User: The target is the TetR-like C-terminal domain-containing protein from Paenibacillus alginolyticus: MLDKCIEDHLNQMILSCKFSKSYQKKITDLDEAMESLKALFVFIEDHFSFFSSMISKQKTSIFREGMLKIIKKAIQKQIDMQGINQNMDKELIINYTASAFVGTVEWWILNQMPHSPQTMAEQLADLFKRNNIFDSTKPAVKTKLP

The starting antibody Fv, numbered sequentially along each chain: VH: EVQLQQSGPVLVKPGASVKISCKASGYDSTYYYIHWVRQSNGKSLEWIGRIFSWNGDTSYKHNFKDKASLTVDKSSSTAYMELHSLTSEDSAVYYCARRSVLYWGQGTTLTVSS VL: QAVVTQESALTTSPGETVTLTCRSSTGAEALALSPNWVQEKPDHLFTGLIAGPSIRLPGVPARFSGSLIGDKAALTITGAQTEDEAIYFCALLYSENWVFGGGTKLTVL

Predicted structure:
């Protein structure tokens, strides 16, 4: 079954990149988080034929949902709901962040990887930093802004 | 312009070991997979294994598990394959490749001769 | 134990369209792990062509195209040229192992 093949390949991605650390504990070392993100993009690059095939086929919803599930699970463990996020809806932040990440990966693959895995990891991490999703030290956002 | 530069041809006697190098240059990532492939008798290609430079994780085709040892020196961006207990059947051209098996080095000819 | 099968040889002429095929003994898994195509020219020069099934690598001429046809992967050269005389391999990924076909020798007369 294609669904099982997709699931097995995504599980290999998790194991090869040691991405499962993101599921089990909060990563407190920014260098460790960056290294995992670089490893993820390098894995996708090395398996480009599989990923591009899954994204370009009309039956891509199973693949996209599998990717979203993996990324949401990691974000859920890493997200800090104190400080700036204190008055925000947790599920909204998780879905926003995961959708942005998966959509950016899809864009990258569909455009034949116009940036290196390192550049992708560094710039996505910077974008997430600007949104303060994983850093609770800033004050909560007042309702009049949104 | 990613380039894979391999070490030169090697002539050795049966029973010896050799170490073939593959230096990556021309791209902005220190993290990469290097795959190793050999071509025997001018035609057949056999995938030997691959190594991930991030953590040194290896995967080998089962019949090469005891024949080949893959390592990486991250500081020099150089991957190595050591081949053990060589016989004349190991005479082949050995390649490193990246992006799976899409970007190839120039090859290293190994001749095992008594 | 997967076996990847290609035609051993094909002959074409300049300007003609030729299609090389690649199939796997495990069929359905090949469709999920779309094949890569590489070209070998004299003096052991290997060049990647297609990140399967259909993505041409940068610098690969537009006359090369990849597709899936039933249970096979296909590499089509539309308007073959004399410099396309080479050996063409497909490679499939099975349980983290890459498996190559035997290669197709293309002769352009």
């Amino acid at each position: 079954m294609l669904d099982k093949c997709i699931e097995d390949h995504l599980n290999q991605m998790i194991l090869s990149c040691k991405f499962s650390k993101s599921y089990q504990k909060k990563i407190t070392d920014l260098d460790e988080a960056m290294e995992s993100l670089k490893a993820l993009f390098v894995f996708i690059e090395d398996h480009f034929s599989f990923f591009s095939s899954m994204i370009s086929k009309q039956k891509t919803s199973i693949f996209r949902e599998g990717m979203l599930k993996i990324i949401k699970k990691a974000i859920q463990k890493q997200i800090d709901m104190q400080g700036i996020n204190q008055n925000m809806d947790k599920e909204l932040i998780i879905n926003y962040t995961a959708s942005a990440f998966v959509g950016t990966v899809e864009w990258w693959i569909l455009n034949q990887m116009p940036h290196s895995p390192q550049t992708m990891a560094e710039q996505l991490a910077d974008l997430f930093k600007r949104n303060n999703i994983f850093d609770s030290t800033k004050p909560a956002v007042k309702t009049k802004l949104p | 312009e990613v380039q894979l530069q391999q070490s030169g041809p090697v002539l050795v006697k049966p029973g010896a070991s050799v170490k073939i190098s593959c230096k990556a240059s021309g791209y902005d990532s220190t993290y990469y997979y290097i795959h190793w492939v050999r071509q025997s008798n001018g035609k057949s290609l056999e995938w030997i294994g691959r190594i991930f430079s991030w953590n040194g994780d290896t995967s080998y085709k089962h019949n090469f598990k005891d024949k080949a040892s893959l390592t990486v020196d991250k500081s020099s961006s150089t991957a190595y394959m050591e081949l053990h207990s060589l016989t004349s059947e190991d005479s082949a051209v050995y390649y490193c490749a990246r992006r799976s098996v899409l970007y190839w080095g120039q090859g290293t000819t190994l001749t095992v001769s008594s | 134990q997967a076996v990847v099968t290609q035609e051993s040889a094909l002959t074409t002429s300049p300007g003609e369209t030729v299609t090389l095929t690649c199939r796997s003994s495990t069929g359905a898994e090949a469709l999920a792990l779309s094949p890569n195509w590489v070209q070998e020219k004299p003096d052991h020069l290997f060049t990647g062509l297609i990140a399967g099934p259909s993505i041409r690598l940068p610098g690969v001429p537009a006359r090369f195209s990849g597709s899936l046809i039933g249970d096979k992967a296909a590499l089509t050269i539309t308007g073959a040229q004399t410099e396309d005389e080479a050996i063409y391999f497909c490679a499939l990924l099975y349980s983290e192992n890459w498996v190559f076909g035997g290669g197709t020798k293309l002769t352009v007369l």

Model: All structures and binding effects here are predicted, not measured.

User: With heavy-chain aspartate 28 to threonine and light-chain leucine 33 to glycine, is binding tightened or loosened?

Model: Loosened, as predicted. Heavy-chain Thr28 loses the hydrogen bond to target Ser116. Light-chain Gly33 trades packing against target Phe50 for a backbone hydrogen bond, perhaps poor compensation.

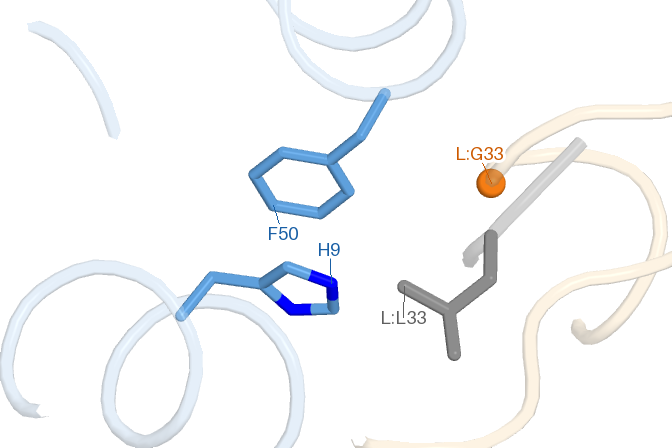
Light-chain leucine 33 to glycine near target His9 and Phe50, with the old side chain gray, the new orange and the target blue. The close-ups each come from a single predicted structure, whose polar contacts are dashed; some don't hold up in repeat predictions, and the text doesn't count them.

User: Are heavy-chain tyrosine 32 to isoleucine and light-chain glycine 52 to tyrosine likely to make the binder stickier?

Model: No, it is predicted to be less sticky. Either heavy-chain residue only grazes target Val42. Light-chain Tyr52 keeps the backbone bond to target Ser49 and adds packing on Ser49 and Ser53, but heavy-chain Asp28 loses its bond to target Ser116.

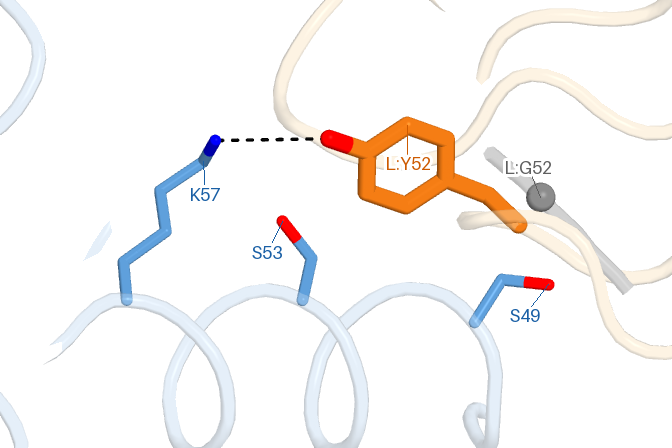
Light-chain glycine 52 to tyrosine near target Ser49, Ser53 and Lys57.

User: Do heavy-chain phenylalanine 52 to aspartate and tryptophan 54 to aspartate give a tighter or looser binder than the running best?

Model: Far looser in the prediction, with no reliable placement on the target. The rings covered target Cys17, Lys18, Glu35, Ala39 and Val42. Small, charged aspartates probably suit that partly hydrophobic patch badly.

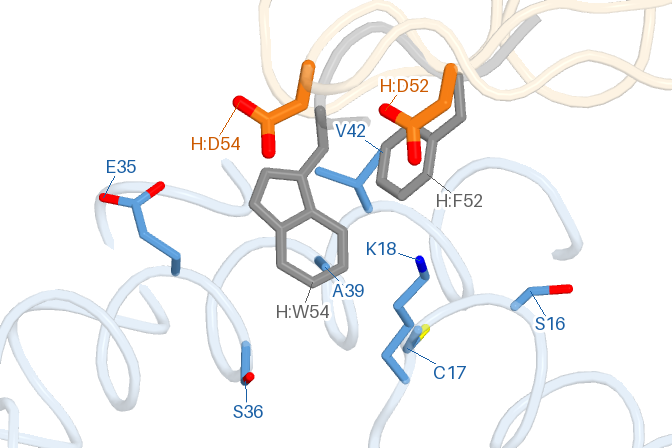
Heavy-chain phenylalanine 52 and tryptophan 54 to aspartate, overlaid on the earlier pose near target Glu35, Ala39 and Val42.

User: Would light-chain serine 34 to glycine and proline 53 to asparagine bind weaker or stronger?

Model: Weaker, the prediction says. Light-chain Gly34 loses the hydrogen bond to target Ser53, and Asn53 loses proline's glancing contact there. Heavy-chain Trp54 also slips off target Cys17 and Lys18.

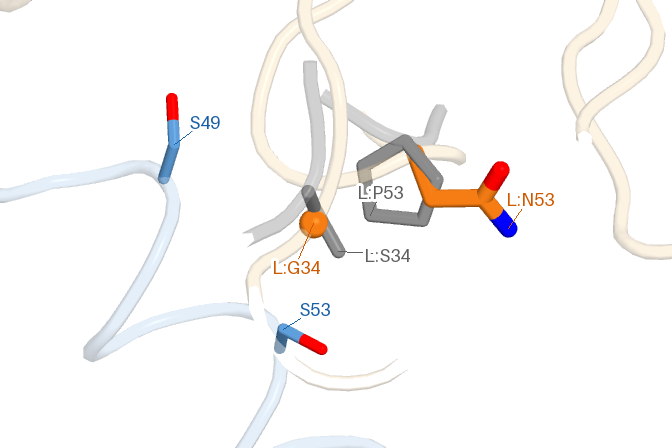
Light-chain serine 34 to glycine and proline 53 to asparagine near target Ser49 and Ser53.

User: Are heavy-chain serine 100 to lysine and light-chain proline 53 to alanine enhancing, neutral or detrimental?

Model: Strongly detrimental to predicted affinity, leaving no dependable pose. Heavy-chain Ser100 hydrogen-bonded to target Asp46, where a long lysine may not fit, though losing the light-chain proline could also matter.

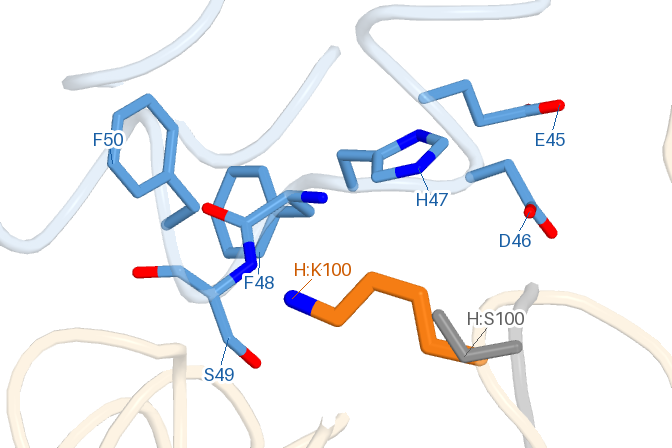
Heavy-chain serine 100 to lysine, overlaid on the earlier pose near target Glu45, Asp46 and His47.

User: Do heavy-chain aspartate 57 to proline, light-chain isoleucine 55 to leucine and light-chain serine 95 to valine tighten or loosen binding?

Model: They are predicted to tighten it, giving a new running best. Light-chain Val95 packs against target Asp8 and His9 and makes a backbone bond to His9, where serine had no lasting contact. Light-chain Leu55 retains target Phe48 and Gln112, while heavy-chain Pro57 gives up a faint touch on target Ser16. The valine's contacts may offset polar bonds lost elsewhere, but no swap is isolated.

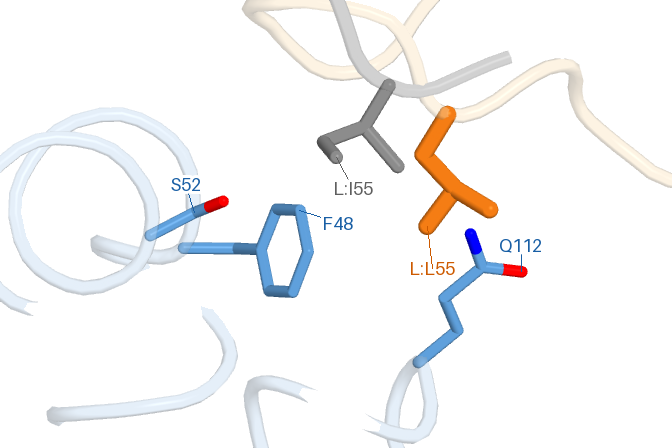
Light-chain isoleucine 55 to leucine near target Phe48, Ser52 and Gln112.

User: Would heavy-chain serine 29 to lysine, heavy-chain tyrosine 31 to histidine and light-chain glycine 52 to leucine make it stickier?

Model: No, it is expected to be much less sticky. Heavy-chain Lys29 loses a slight contact with target Gln118, heavy-chain His31 keeps target Lys38 and adds a bond to Glu35, and light-chain Leu52 remains peripheral. These contacts do not explain the drop.

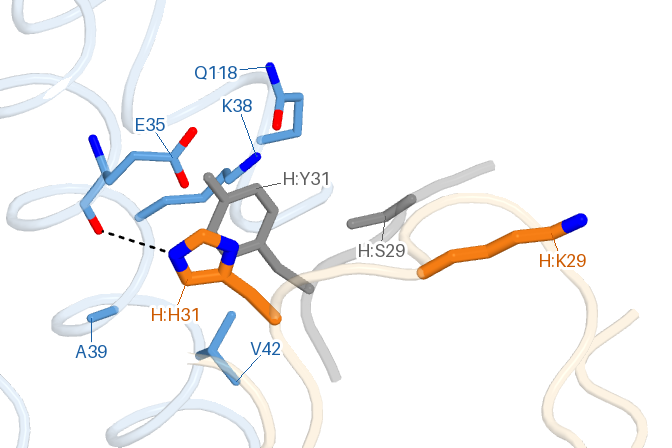
Heavy-chain serine 29 to lysine and tyrosine 31 to histidine near target Glu35, Lys38 and Gln118.

User: Is the variant with heavy-chain tyrosine 33 to methionine and tryptophan 54 to tyrosine tighter or looser?

Model: Tighter, as modelled, and it becomes the running best. Flexible heavy-chain Met33 keeps target Phe43 and Asp46, exchanging Val42 for His47. Heavy-chain Trp54 had come to hold only target Glu35, whereas Tyr54 also covers Cys17, Lys18 and Ala39, suggesting the smaller ring sits better.

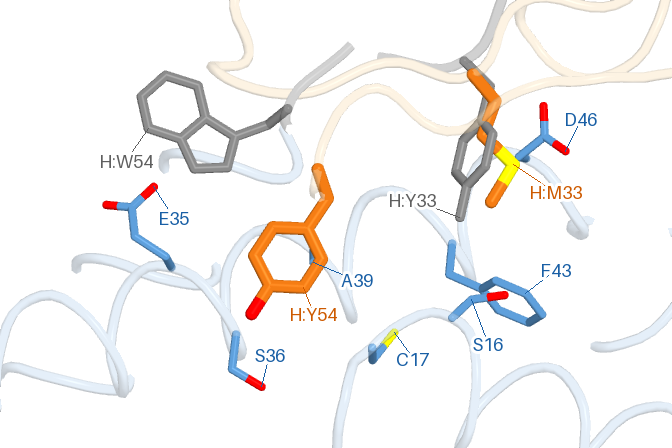
Heavy-chain tyrosine 33 to methionine and tryptophan 54 to tyrosine near target Cys17, Glu35, Phe43 and Asp46.

User: Would heavy-chain phenylalanine 52 to aspartate, proline 57 to aspartate and arginine 99 to asparagine bind weaker or stronger?

Model: Much weaker, by prediction. Heavy-chain Phe52's packing on target Ser16, Ala39 and Val42 disappears, as does heavy-chain Arg99's salt bridge to target Glu45. The binder shifts, bringing the aspartates to target His115 and Ser116, and the asparagine to Gln112.

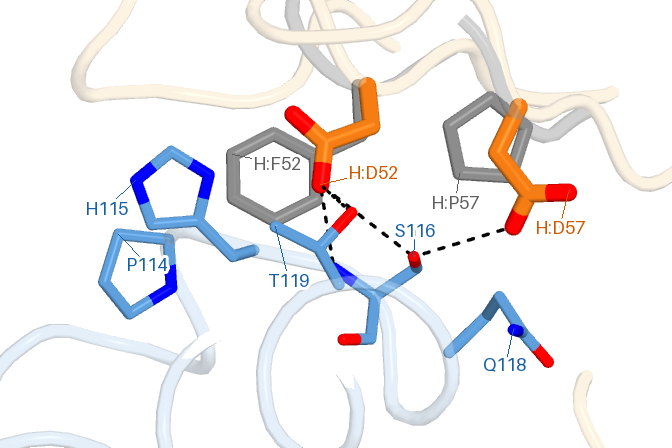
Heavy-chain phenylalanine 52 and proline 57 to aspartate near target His115, Ser116 and Thr119, with the old binder overlaid on the new pose.

User: How would you classify heavy-chain serine 100 to asparagine, light-chain leucine 33 to isoleucine and light-chain serine 34 to aspartate?

Model: Detrimental to computed affinity. All three keep their contacts and add more: heavy-chain Asn100 packs on target Asp46, light-chain Ile33 on target Ser49, and light-chain Asp34 forms a salt bridge with target Lys57. Heavy-chain Thr30 loses its bond to target Gln118, but the cause remains unclear.

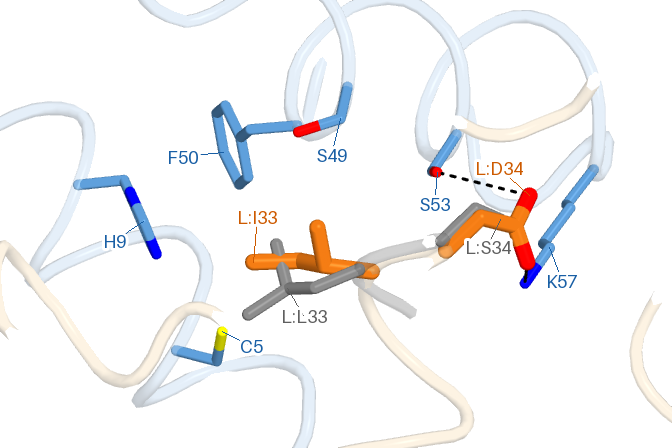
Light-chain leucine 33 to isoleucine and serine 34 to aspartate near target Ser49, Phe50, Ser53 and Lys57.

User: With heavy-chain tyrosine 27 to phenylalanine, heavy-chain tyrosine 54 to arginine and light-chain leucine 31 to phenylalanine, does binding tighten or loosen?

Model: It loosens in the model. Lacking a hydroxyl, heavy-chain Phe27 drops the bond to target Glu45, and light-chain Phe31 loses a backbone bond to target Lys57. Heavy-chain Arg54 makes a salt bridge to target Glu35, probably a poor exchange for the ring's broad packing.

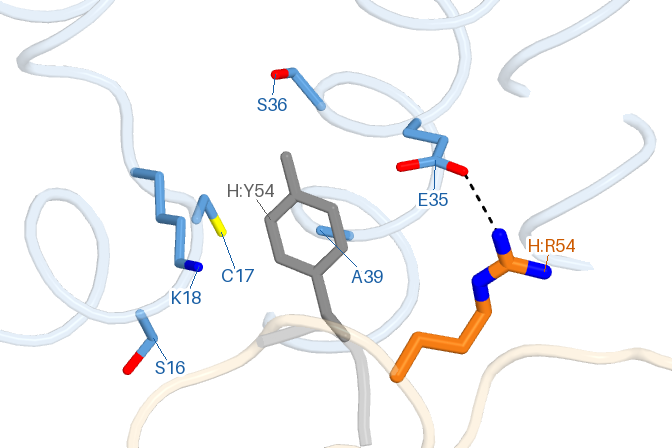
Heavy-chain tyrosine 54 to arginine near target Cys17, Lys18, Glu35 and Ala39.

User: Are light-chain glycine 52 to serine and leucine 93 to aspartate likely to make it stickier?

Model: No, predicted binding is about unchanged, so neither is kept. Light-chain Ser52 gains a backbone bond to target Ser49. Light-chain Asp93 hydrogen-bonds to target His9 and His47, which leucine only packed against, but packing on His47 is lost, so the effects may cancel.

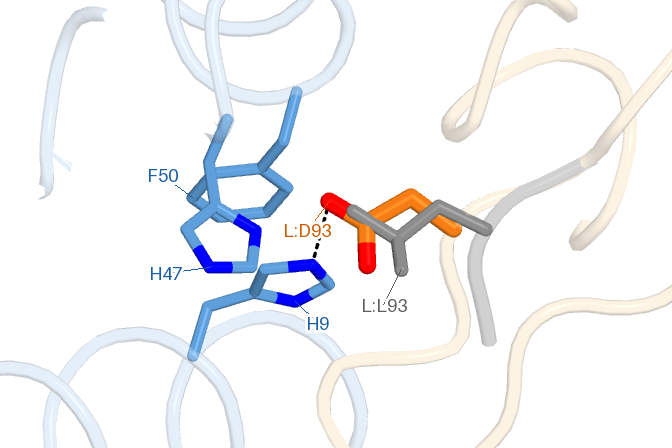
Light-chain leucine 93 to aspartate near target His9, His47 and Phe50.

User: Do light-chain leucine 93 to aspartate and glutamate 96 to lysine give a tighter or looser binder?

Model: A tighter one, as predicted, and both swaps join the running best. Light-chain Asp93 now both hydrogen-bonds to and packs against target His9 and His47. Light-chain Lys96 only brushes target Asp8, as glutamate did Gln12, though its positive charge may help there. Light-chain Glu29 also reaches the target's N-terminus.

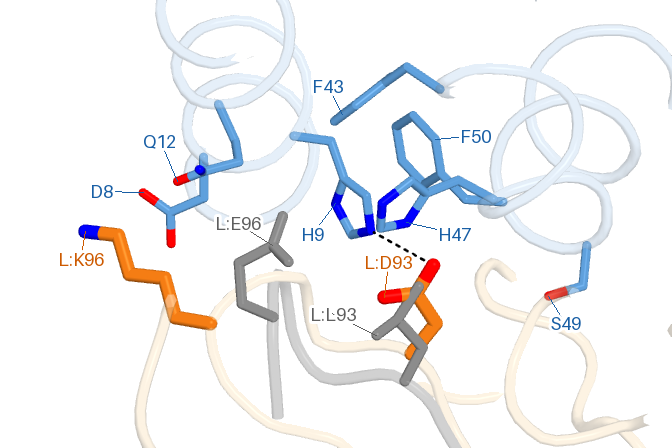
Light-chain leucine 93 to aspartate and glutamate 96 to lysine near target Asp8, His9, Gln12 and His47.

User: Would light-chain aspartate 93 to threonine, valine 95 to asparagine and tryptophan 98 to tyrosine bind weaker or stronger?

Model: Far weaker, by prediction. Light-chain Thr93 loses the bonds to both target histidines, and light-chain Asn95 abandons valine's packing on target Asp8, His9, Gln12 and His47. Either ring at light-chain 98 only skims target Asp46, so the first two losses probably matter more.

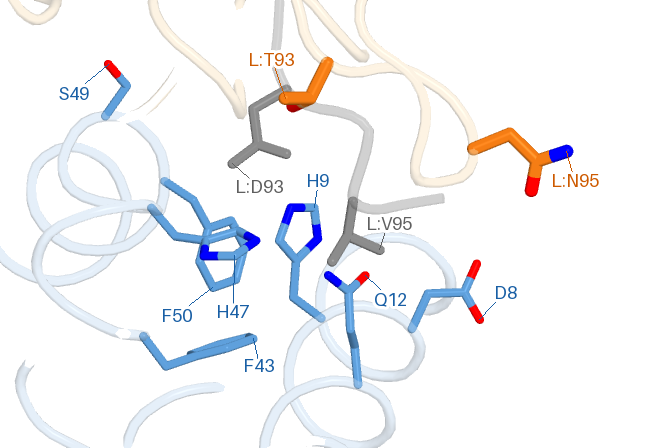
Light-chain aspartate 93 to threonine and valine 95 to asparagine near target Asp8, His9, Gln12 and His47.

User: Which design is best overall?

Model: The one with heavy-chain Met33, Tyr54 and Pro57 and light-chain Leu55, Asp93, Val95 and Lys96, predicted to bind far better than the start: VH: EVQLQQSGPVLVKPGASVKISCKASGYDSTYYMIHWVRQSNGKSLEWIGRIFSYNGPTSYKHNFKDKASLTVDKSSSTAYMELHSLTSEDSAVYYCARRSVLYWGQGTTLTVSS VL: QAVVTQESALTTSPGETVTLTCRSSTGAEALALSPNWVQEKPDHLFTGLIAGPSLRLPGVPARFSGSLIGDKAALTITGAQTEDEAIYFCALDYVKNWVFGGGTKLTVL

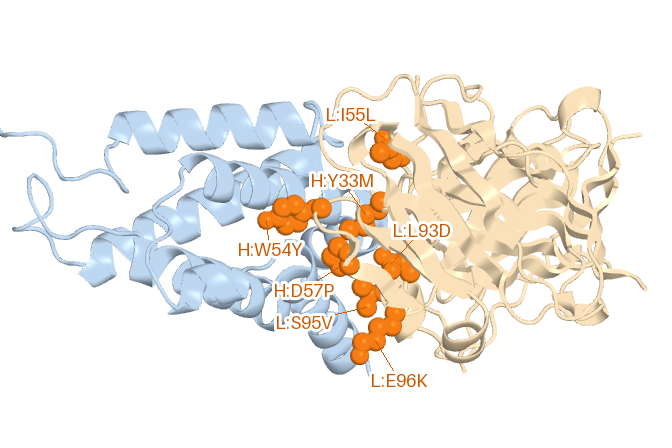
The final complex, target pale blue and binder pale orange, with changed side chains as orange spheres.

User: What does this target want from a binder?

Model: On the heavy chain, the predictions favor aromatic rings at 52 and 54 over the target's Cys17, Ala39 and Val42 patch, and methionine at 33 against target Phe43. They retain Tyr31 by target Glu35, Arg99 paired with target Glu45, and His35 and a small Ser100 bonding to target Asp46.

On the light chain, they favor Asp93 and hydrophobic Val95 at target His9 and His47, accompanied by Lys96, with Ser34 bonding to target Ser53 and Leu55 against target Phe48.

Since swaps came in groups, the cautions are inferences: avoid charges at heavy-chain 52 and 54, larger residues at heavy-chain 100, bulk at light-chain 52, and replacing light-chain Pro53. Extra contacts alone do not ensure better predicted binding.